# Side-chain changes in a nanobody against a NusB/RsmB/TIM44 domain protein

The target was a NusB/RsmB/TIM44 domain-containing protein from Candidatus Pelagibacterales, possibly one domain of the full protein.

Target sequence: MIPKKTNSNKSPRVRVIQKLYSNLINPDDKIIYTKSQFKKFIKDVTEGTIERKDLIEETIIKHLKNDIDLDKTDKILKIIIFAAIFELLFKHNNPKKVIISEYLKTSEFFLEKTKIGYLNAILDKIGNILRKDQ

Starting nanobody sequence: QVQLVESGGGLVRPGGSLRLSCAASGSTSSIMAMGWYRQAPGKQRELVARIFDDGFTIYADSVKGRFTISRDNAKNAVYLQMNSLKPEDTAVYYCNAQTWSDLTLEYWGQGTQVTVSS

Structure prediction before any mutation:
């Protein structure tokens, strides 16, 4: 049996991706957040990513149009990119490298290994653009 | 150290059903997700289904509506109910466990053969 408390404390971004994927499949359903020390973080990033979807899409088109075709990109890969960009734009408490490394680690639960290298390249590029101070 | 033991593979006719089982043992406290991958001859290994510690599930498009993944947390086991089997489902099916760790992120079983043949 997996201890729920331990995994919840070490994997808040896995829960963000799960919530965003569920919202994509069932957009009319209310998003339910379980009690945890990361509940506020999970809620902020999940709902912020949904609320700022148009800004995030504009950001990708402006800076990454030659690197990604959103219409041909896997749905979960897009969700990971969107959540990462939301944090890069709005969650300044965490350094760029921490955000990127956490989403790469998170992506291993959702993506084939062949897609993780591509994700790394995308996040490195957009991270350098959005967080220019190194 | 996690060990995964699969069972339930075999030969079945098209339209038939099989149930795969995978039991996890050892240091299972770090397991966040368990699931099934498959690999057919000459093809790349692909995800079939995954279930997370909170019950969240992911399925490949090719198996949605036909396969159901479930978990028994008390037994540290996952099951794959495979219905309406097709010849293209023929593959070696591998149990996989994924952890949240800095060192070891996943563990694999040895695989079990599923053959769907008319």
């Amino acid at each position: 049996m997996i201890p729920k408390k331990t995994n919840s404390n070490k994997s808040p971004r896995v829960r963000v991706i799960q919530k965003l994927y569920s919202n994509l499949i069932n957009p009319d359903d209310k998003i339910i957040y379980t009690k945890s020390q990361f509940k506020k973080f999970i809620k902020d990033v999940t709902e912020g990513t949904i609320e700022r979807k148009d800004l995030i899409e504009e950001t990708i088109i402006k800076h990454l149009k030659n690197d990604i075709d959103l219409d041909k990109t896997d749905k979960i890969l897009k969700i990971i990119i969107f959540a990462a960009i939301f944090e890069l734009l709005f969650k300044h408490n965490n350094p760029k490298k921490v955000i990127i490394s956490e989403y790469l680690k998170t992506s291993e639960f959702f993506l084939e290994k062949t897609k993780i290298g591509y994700l790394n390249a995308i996040l490195d590029k957009i991270g350098n653009i959005l967080r220019k101070d190194q | 150290q996690v060990q995964l033991v699969e069972s339930g593979g075999g030969l079945v006719r098209p339209g038939g059903s099989l149930r795969l089982s995978c039991a996890a043992s050892g240091s299972t406290s770090s397991i966040m997700a368990m699931g099934w991958y498959r690999q057919a001859p000459g093809k790349q290994r692909e995800l079939v289904a995954r279930i997370f510690d909170d019950g969240f599930t992911i399925y490949a498009d090719s198996v949605k509506g036909r396969f159901t993944i479930s978990r028994d947390n008390a037994k540290n086991a996952v099951y794959l109910q495979m219905n309406s089997l097709k010849p293209e489902d023929t593959a070696v099916y591998y149990c996989n466990a994924q952890t949240w760790s800095d060192l070891t992120l996943e563990y694999w079983g040895q695989g079990t053969q599923v053959t769907v043949s008319s």

Residues are numbered sequentially along each chain, not by an antibody scheme. All structures and binding effects described here came from modelling, not from experiments.

The site was largely helical. One side held the target's Asn7, Lys10, Ser11, Val14, Arg15, Gln18 and Tyr21, and the other its Lys105, Glu108, Phe109, Phe110 and Lys113, placing hydrophobic surface among mostly positive charges. All three of the nanobody's CDR loops reached it. Each mutant was made from, and compared with, the working design, meaning the best one up to that point.

## Mutant 1: T104N

The nanobody's Thr104, in CDR3, had no lasting contact with the target. Replacing it with asparagine improved predicted binding, and the mutant became the working design.

Asn104 hydrogen-bonded to the target's Glu108 and the backbone of Lys105, and lay against Lys105 and Phe109. The nanobody's Ser101 gained a backbone hydrogen bond to Lys105, while its Met32 traded the target's Ser11 and Val14 for Asn7. The amide probably reached polar partners that the shorter threonine could not.

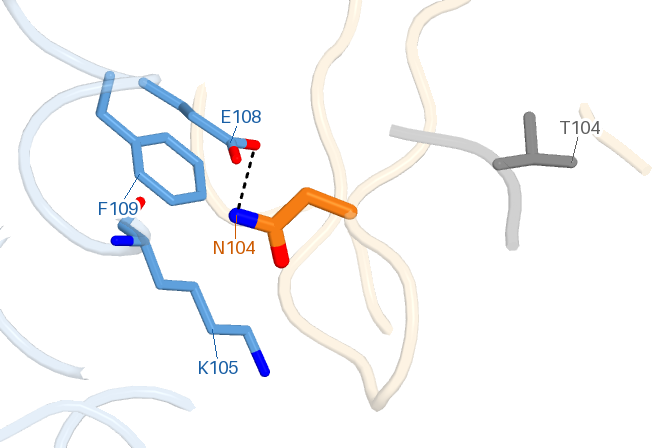
T104N beside the target's Lys105, Glu108 and Phe109, with the old binder overlaid on the new pose, the old side chain gray, the new one orange and target residues blue. Throughout, dashed lines are the polar contacts of just the one model drawn; the description keeps to bonds found in a majority of the models.

## Mutant 2: S101R

Arginine replaced Ser101, the CDR3 residue whose backbone now bonded to the target's Lys105. Predicted binding was greatly reduced, and serine stayed.

The mutant could not be placed reliably on the target. A long, positive side chain may have been crowded or repelled near the target's Lys10 and Lys105.

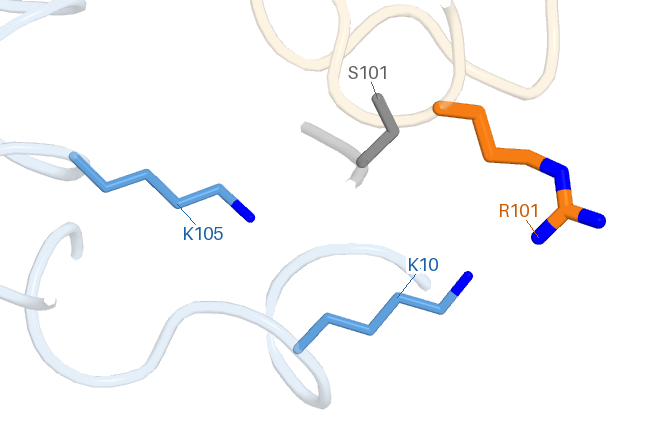
S101R overlaid on the earlier design's pose, with the target's Lys10 and Lys105.

## Mutant 3: S29T

Ser29 in CDR1, which only grazed the target's Asn7, became threonine. Predicted binding was essentially unchanged, so the change was not kept.

Thr29 was just as peripheral, and its extra methyl group found no partner. The nanobody's Asp53 lost its hydrogen bond to Asn7, apparently at little cost.

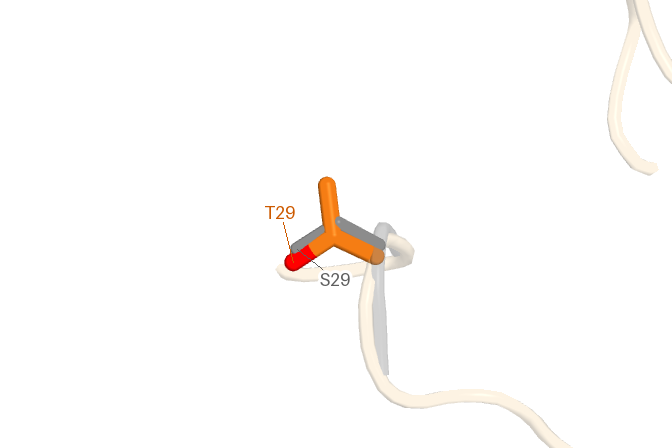
S29T, with no target residue near enough to draw.

## Mutant 4: T99Q

Glutamine took the place of Thr99, a CDR3 residue in marginal contact with the target's Phe109. Predicted binding stayed about level, and the working design stood.

Despite its greater reach, Gln99 also only brushed Phe109, suggesting that this side chain contributed little. The bond from the nanobody's Asp53 to the target's Asn7 again disappeared.

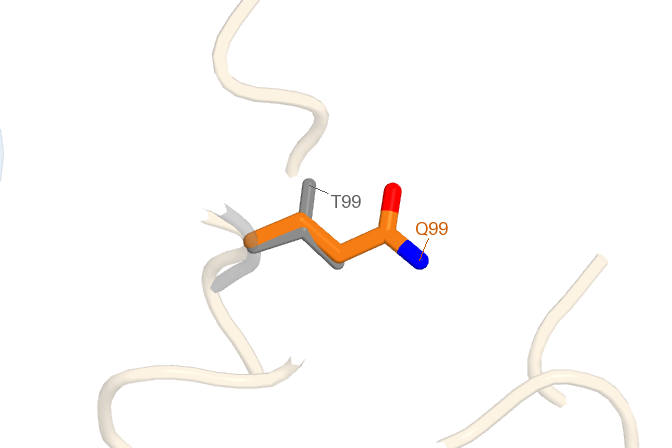
T99Q, with no target residue within drawing range.

## Mutant 5: D53A

Asp53 in CDR2 formed a salt bridge with the target's Arg15 and a hydrogen bond with Asn7. With alanine there, the nanobody was a far poorer predicted binder, and the change was dropped.

No dependable pose emerged. Since the Asn7 bond had already proved dispensable, losing the negative charge beside Arg15 was the likelier cause.

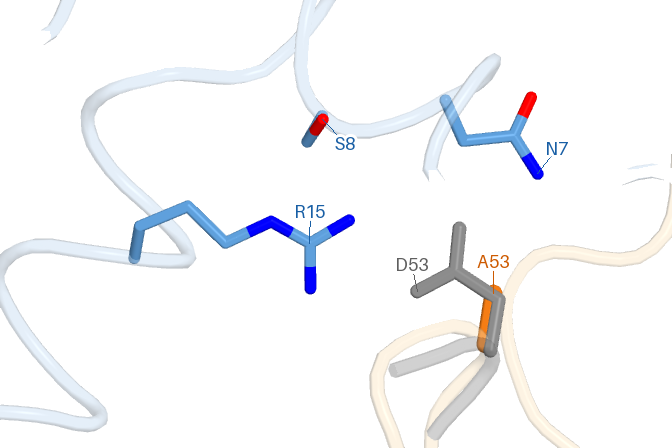
D53A overlaid on the earlier design's pose, with the target's Asn7, Ser8 and Arg15.

## Mutant 6: M32A

Met32 in CDR1 rested against the target's Asn7 and Phe109. Shortening it to alanine reduced predicted binding, so methionine was retained.

Ala32 touched only Phe109, and the pose shifted. The nanobody's Ile31 lost its backbone hydrogen bond to Asn7. Its Trp100 met the target's Arg15 but lost Ser11 and a bond to the Lys10 backbone. Methionine's length probably filled space that kept the neighbouring loops seated.

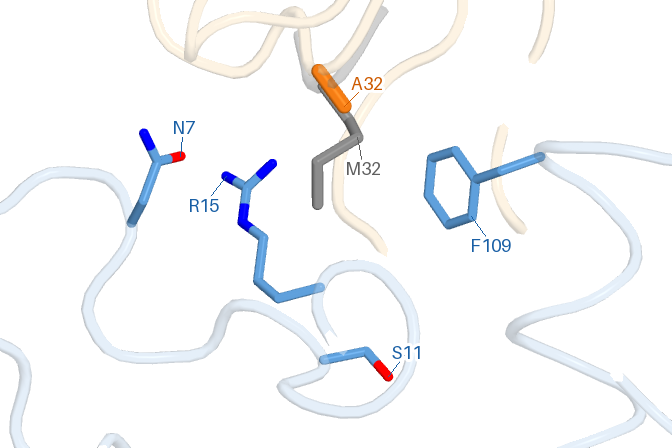
M32A with the target's Asn7, Ser11, Arg15 and Phe109.

## Mutant 7: D53L

The nanobody's Asp53, partner to the target's Arg15 and Asn7, was changed to leucine. Predicted binding fell, and aspartate remained.

The nanobody adopted another pose, with Leu53 against the target's Ile25 and making a backbone hydrogen bond to Tyr21. Leucine resembles aspartate in shape but cannot form a salt bridge, which again pointed to the charge.

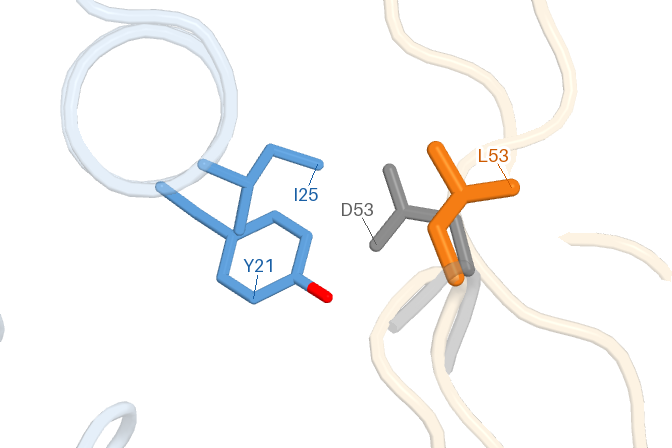
D53L with the target's Tyr21 and Ile25, the old binder overlaid on the new pose.

## Mutant 8: F56L

Phe56 in CDR2 lay against the target's Gln18 and Tyr21. Substituting leucine sharply reduced predicted binding, and the mutant was discarded.

In an altered pose, Leu56 contacted the target's Tyr21, Ile76 and Phe110. Hydrophobic character alone seemed insufficient, and the broad, flat ring may have been needed to hold the original arrangement.

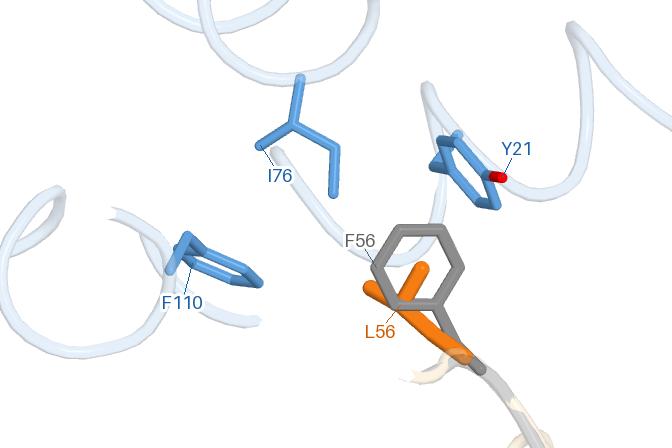
F56L with the target's Tyr21, Ile76 and Phe110, the old binder overlaid on the new pose.

## Mutant 9: I58L

Ile58 in CDR2, which leaned on the target's Phe110, was exchanged for leucine. This gave a better predicted binder and a new working design, T104N/I58L.

Leu58 kept Phe110 and also reached the target's Tyr21 and Ile76, while the nanobody's Asn73 picked up a contact with the target's Met1. Leucine branches farther from the backbone than isoleucine, which probably let the same bulk fit this hydrophobic patch more closely.

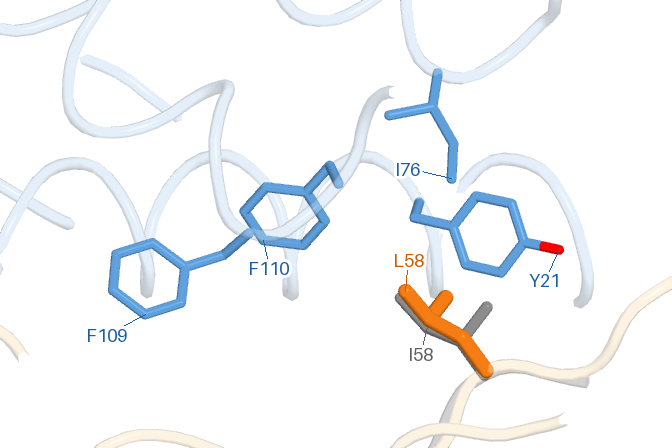
I58L with the target's Tyr21, Ile76, Phe109 and Phe110.

## Mutant 10: D53R

In this working design, the nanobody's Asp53 bridged to the target's Arg15 and touched Ile2. Reversing its charge with arginine made a much poorer predicted binder, which was set aside.

The pose changed, leaving Arg53 only skimming the target's Tyr21. Like alanine and leucine, arginine could not pair with Arg15, and it presumably added repulsion.

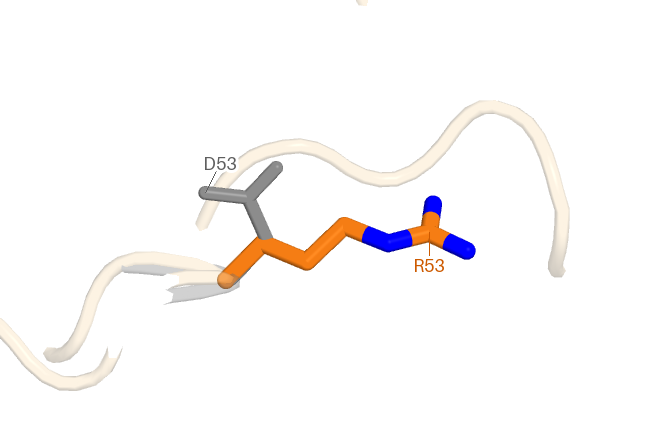
D53R with the old binder overlaid on the new pose and no target residue near enough to draw.

## Mutant 11: S30D

Aspartate replaced Ser30, a CDR1 residue in faint contact with the target's Asn7. Predicted binding hardly moved, and serine was kept.

Asp30 formed a salt bridge with the target's Lys10, while the nanobody's Asn73 lost Met1. An ion pair at the edge of an interface competes with water, which may be why this one brought no clear gain.

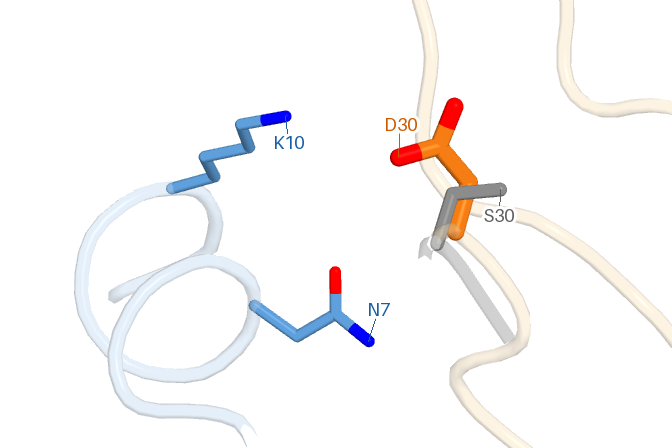
S30D with the target's Asn7 and Lys10.

## Mutant 12: W100D

Trp100 in CDR3 spread across the target's Lys10, Ser11, Val14, Lys105 and Phe109 and hydrogen-bonded to the Lys10 backbone. Changing it to aspartate left predicted binding about the same, and tryptophan stayed.

Asp100 only grazed Lys10, Ser11 and Phe109. The nanobody's Met32, Asn73 and Ser101 also lost their contacts with Asn7, Met1 and Lys105, respectively. The contacts did not explain this tolerance, though attraction to the nearby lysines might have compensated.

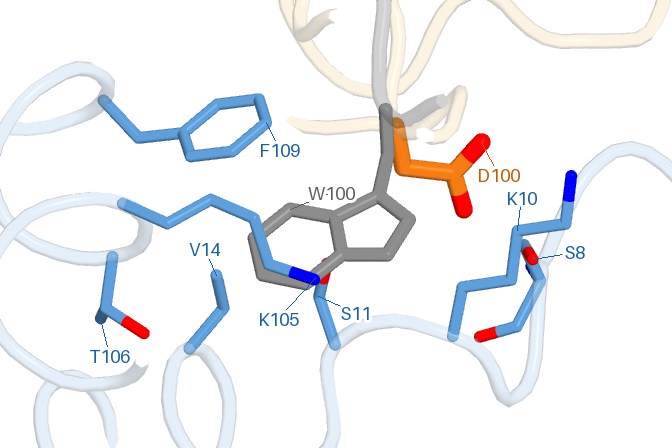
W100D with the target's Ser8, Lys10, Ser11, Val14, Lys105, Thr106 and Phe109.

## Mutant 13: S30A

The nanobody's Ser30, at the fringe of the target's Asn7, was trimmed to alanine. Predicted binding was effectively unchanged, as was the working design.

Ala30 made no persistent contact. With serine, aspartate and alanine faring alike, this side chain appeared to matter little.

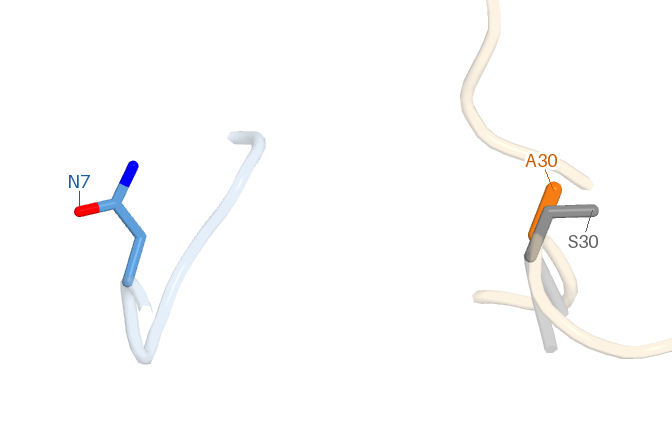
S30A with the target's Asn7.

## Mutant 14: I51V

Ile51 in CDR2, which had no regular contact with the target, became valine. The mutant was a comparable predicted binder and was not carried forward.

Val51 likewise stayed clear of the target, and the nanobody's Asn73 lost Met1. Removing a methyl group away from the contact surface probably disturbed little.

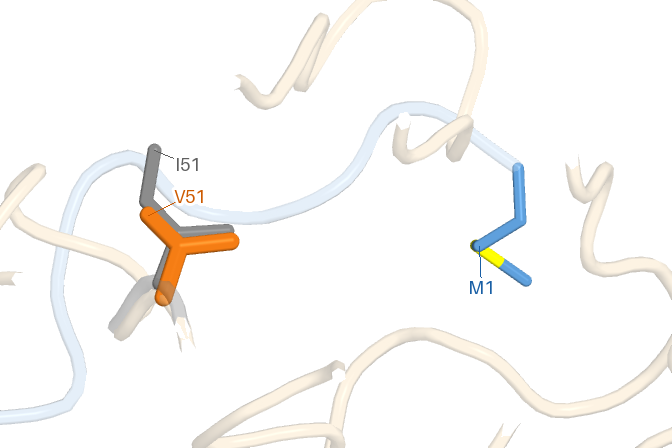
I51V with the target's Met1.

## Mutant 15: Q98R

Gln98 in CDR3 hydrogen-bonded to the backbone of the target's Glu108 and sat against Phe109. Arginine here reduced predicted binding, so glutamine remained.

Arg98 kept those interactions and added packing and a salt bridge with Glu108, but the nanobody's Asn104 lost its contact with Phe109. The larger side chain may have crowded Asn104, or its charge may have suited this lysine-rich surface poorly.

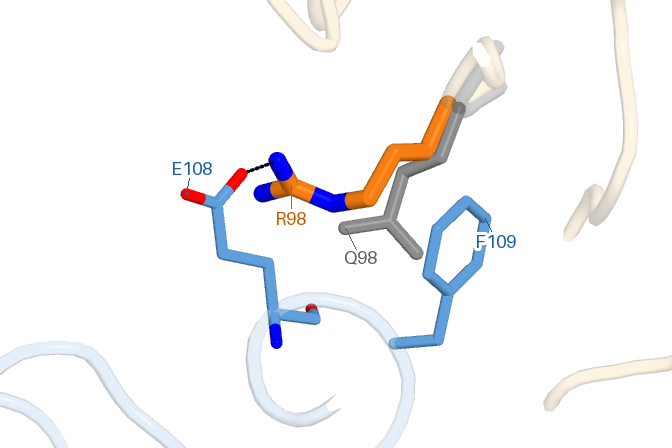
Q98R with the target's Glu108 and Phe109.

## Mutant 16: R50K

Lysine replaced Arg50, the CDR2 residue that hydrogen-bonded to the backbone of the target's Phe109. Predicted binding improved, and the change joined the working design.

Lys50 made the same bond, and the nanobody's Asn73 lost Met1, so the contacts offered no explanation. The smaller charged tip may have fitted more easily beside the target's Phe109 and Phe110.

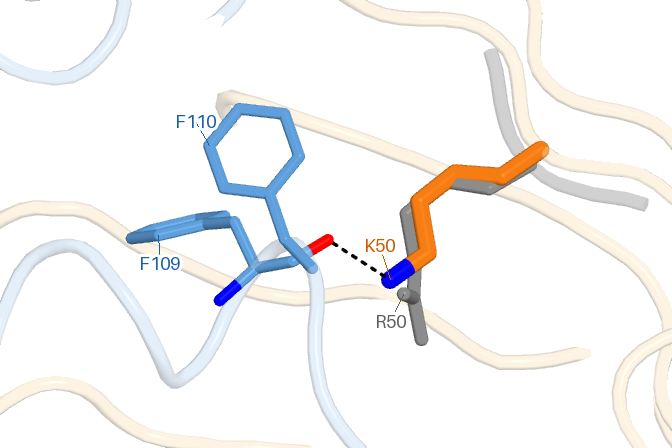
R50K with the target's Phe109 and Phe110.

## Mutant 17: F52T

Phe52 in CDR2 nestled against the target's Val14, Phe109 and Phe110. With threonine in its place, predicted binding dropped steeply, and the change was rejected.

Modelling gave no trustworthy pose. A small, polar side chain probably could not cover the hydrophobic surface where the two sides of the site met.

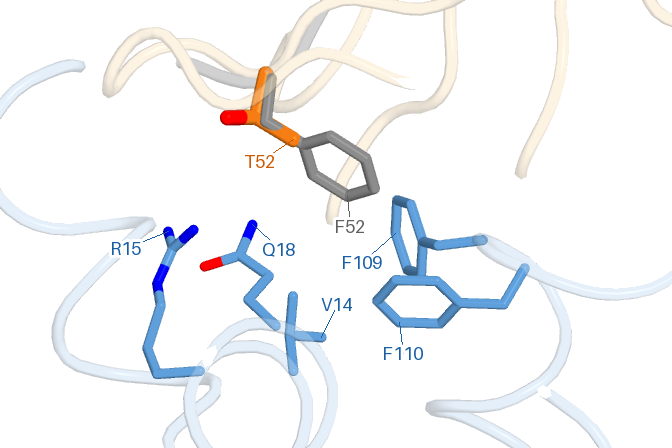
F52T overlaid on the earlier design's pose, with the target's Val14, Arg15, Gln18, Phe109 and Phe110.

## The final design

The best design overall was T104N/I58L/R50K, a far better predicted binder than the starting nanobody, with a confidently modelled interface.

Final sequence: QVQLVESGGGLVRPGGSLRLSCAASGSTSSIMAMGWYRQAPGKQRELVAKIFDDGFTLYADSVKGRFTISRDNAKNAVYLQMNSLKPEDTAVYYCNAQTWSDLNLEYWGQGTQVTVSS

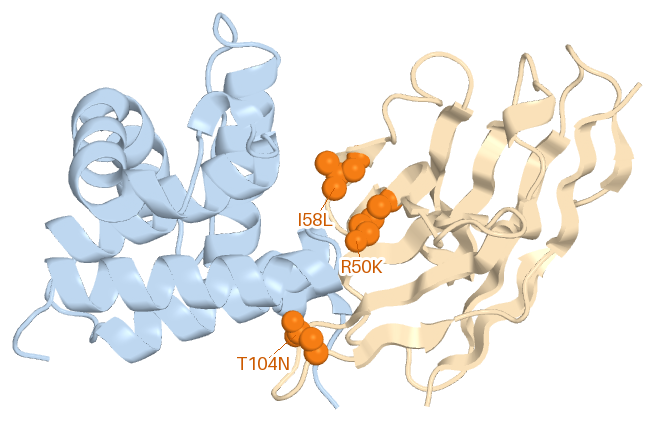
The final complex, with the target pale blue, the binder pale orange and the side chains that differ from the start as orange spheres.

## What this target wants from a binder

The predictions favored an interface anchored by CDR2. That meant phenylalanine at nanobody position 52 against the target's Val14, Phe109 and Phe110, phenylalanine at 56 against Gln18 and Tyr21, and leucine at 58 by Tyr21 and Phe110. They also favored aspartate at 53 facing the target's Arg15, and lysine over arginine at 50. The nanobody's Asp54 paired with Arg15 too, but was never varied.

Around this core, the models preferred the long methionine at nanobody position 32, a small serine at 101, and neutral amides at 98 and 104 that could hydrogen-bond along the target's Lys105–Phe109 stretch. Positions 29, 30, 51, 99 and even the heavily engaged 100 tolerated the substitutions tried.

The predictions argued against shrinking nanobody residues 32, 52 or 56, removing the negative charge at 53, or placing arginine at 98 or 101. They rewarded modest refinements of fit, whereas an added salt bridge was no guarantee of better predicted binding.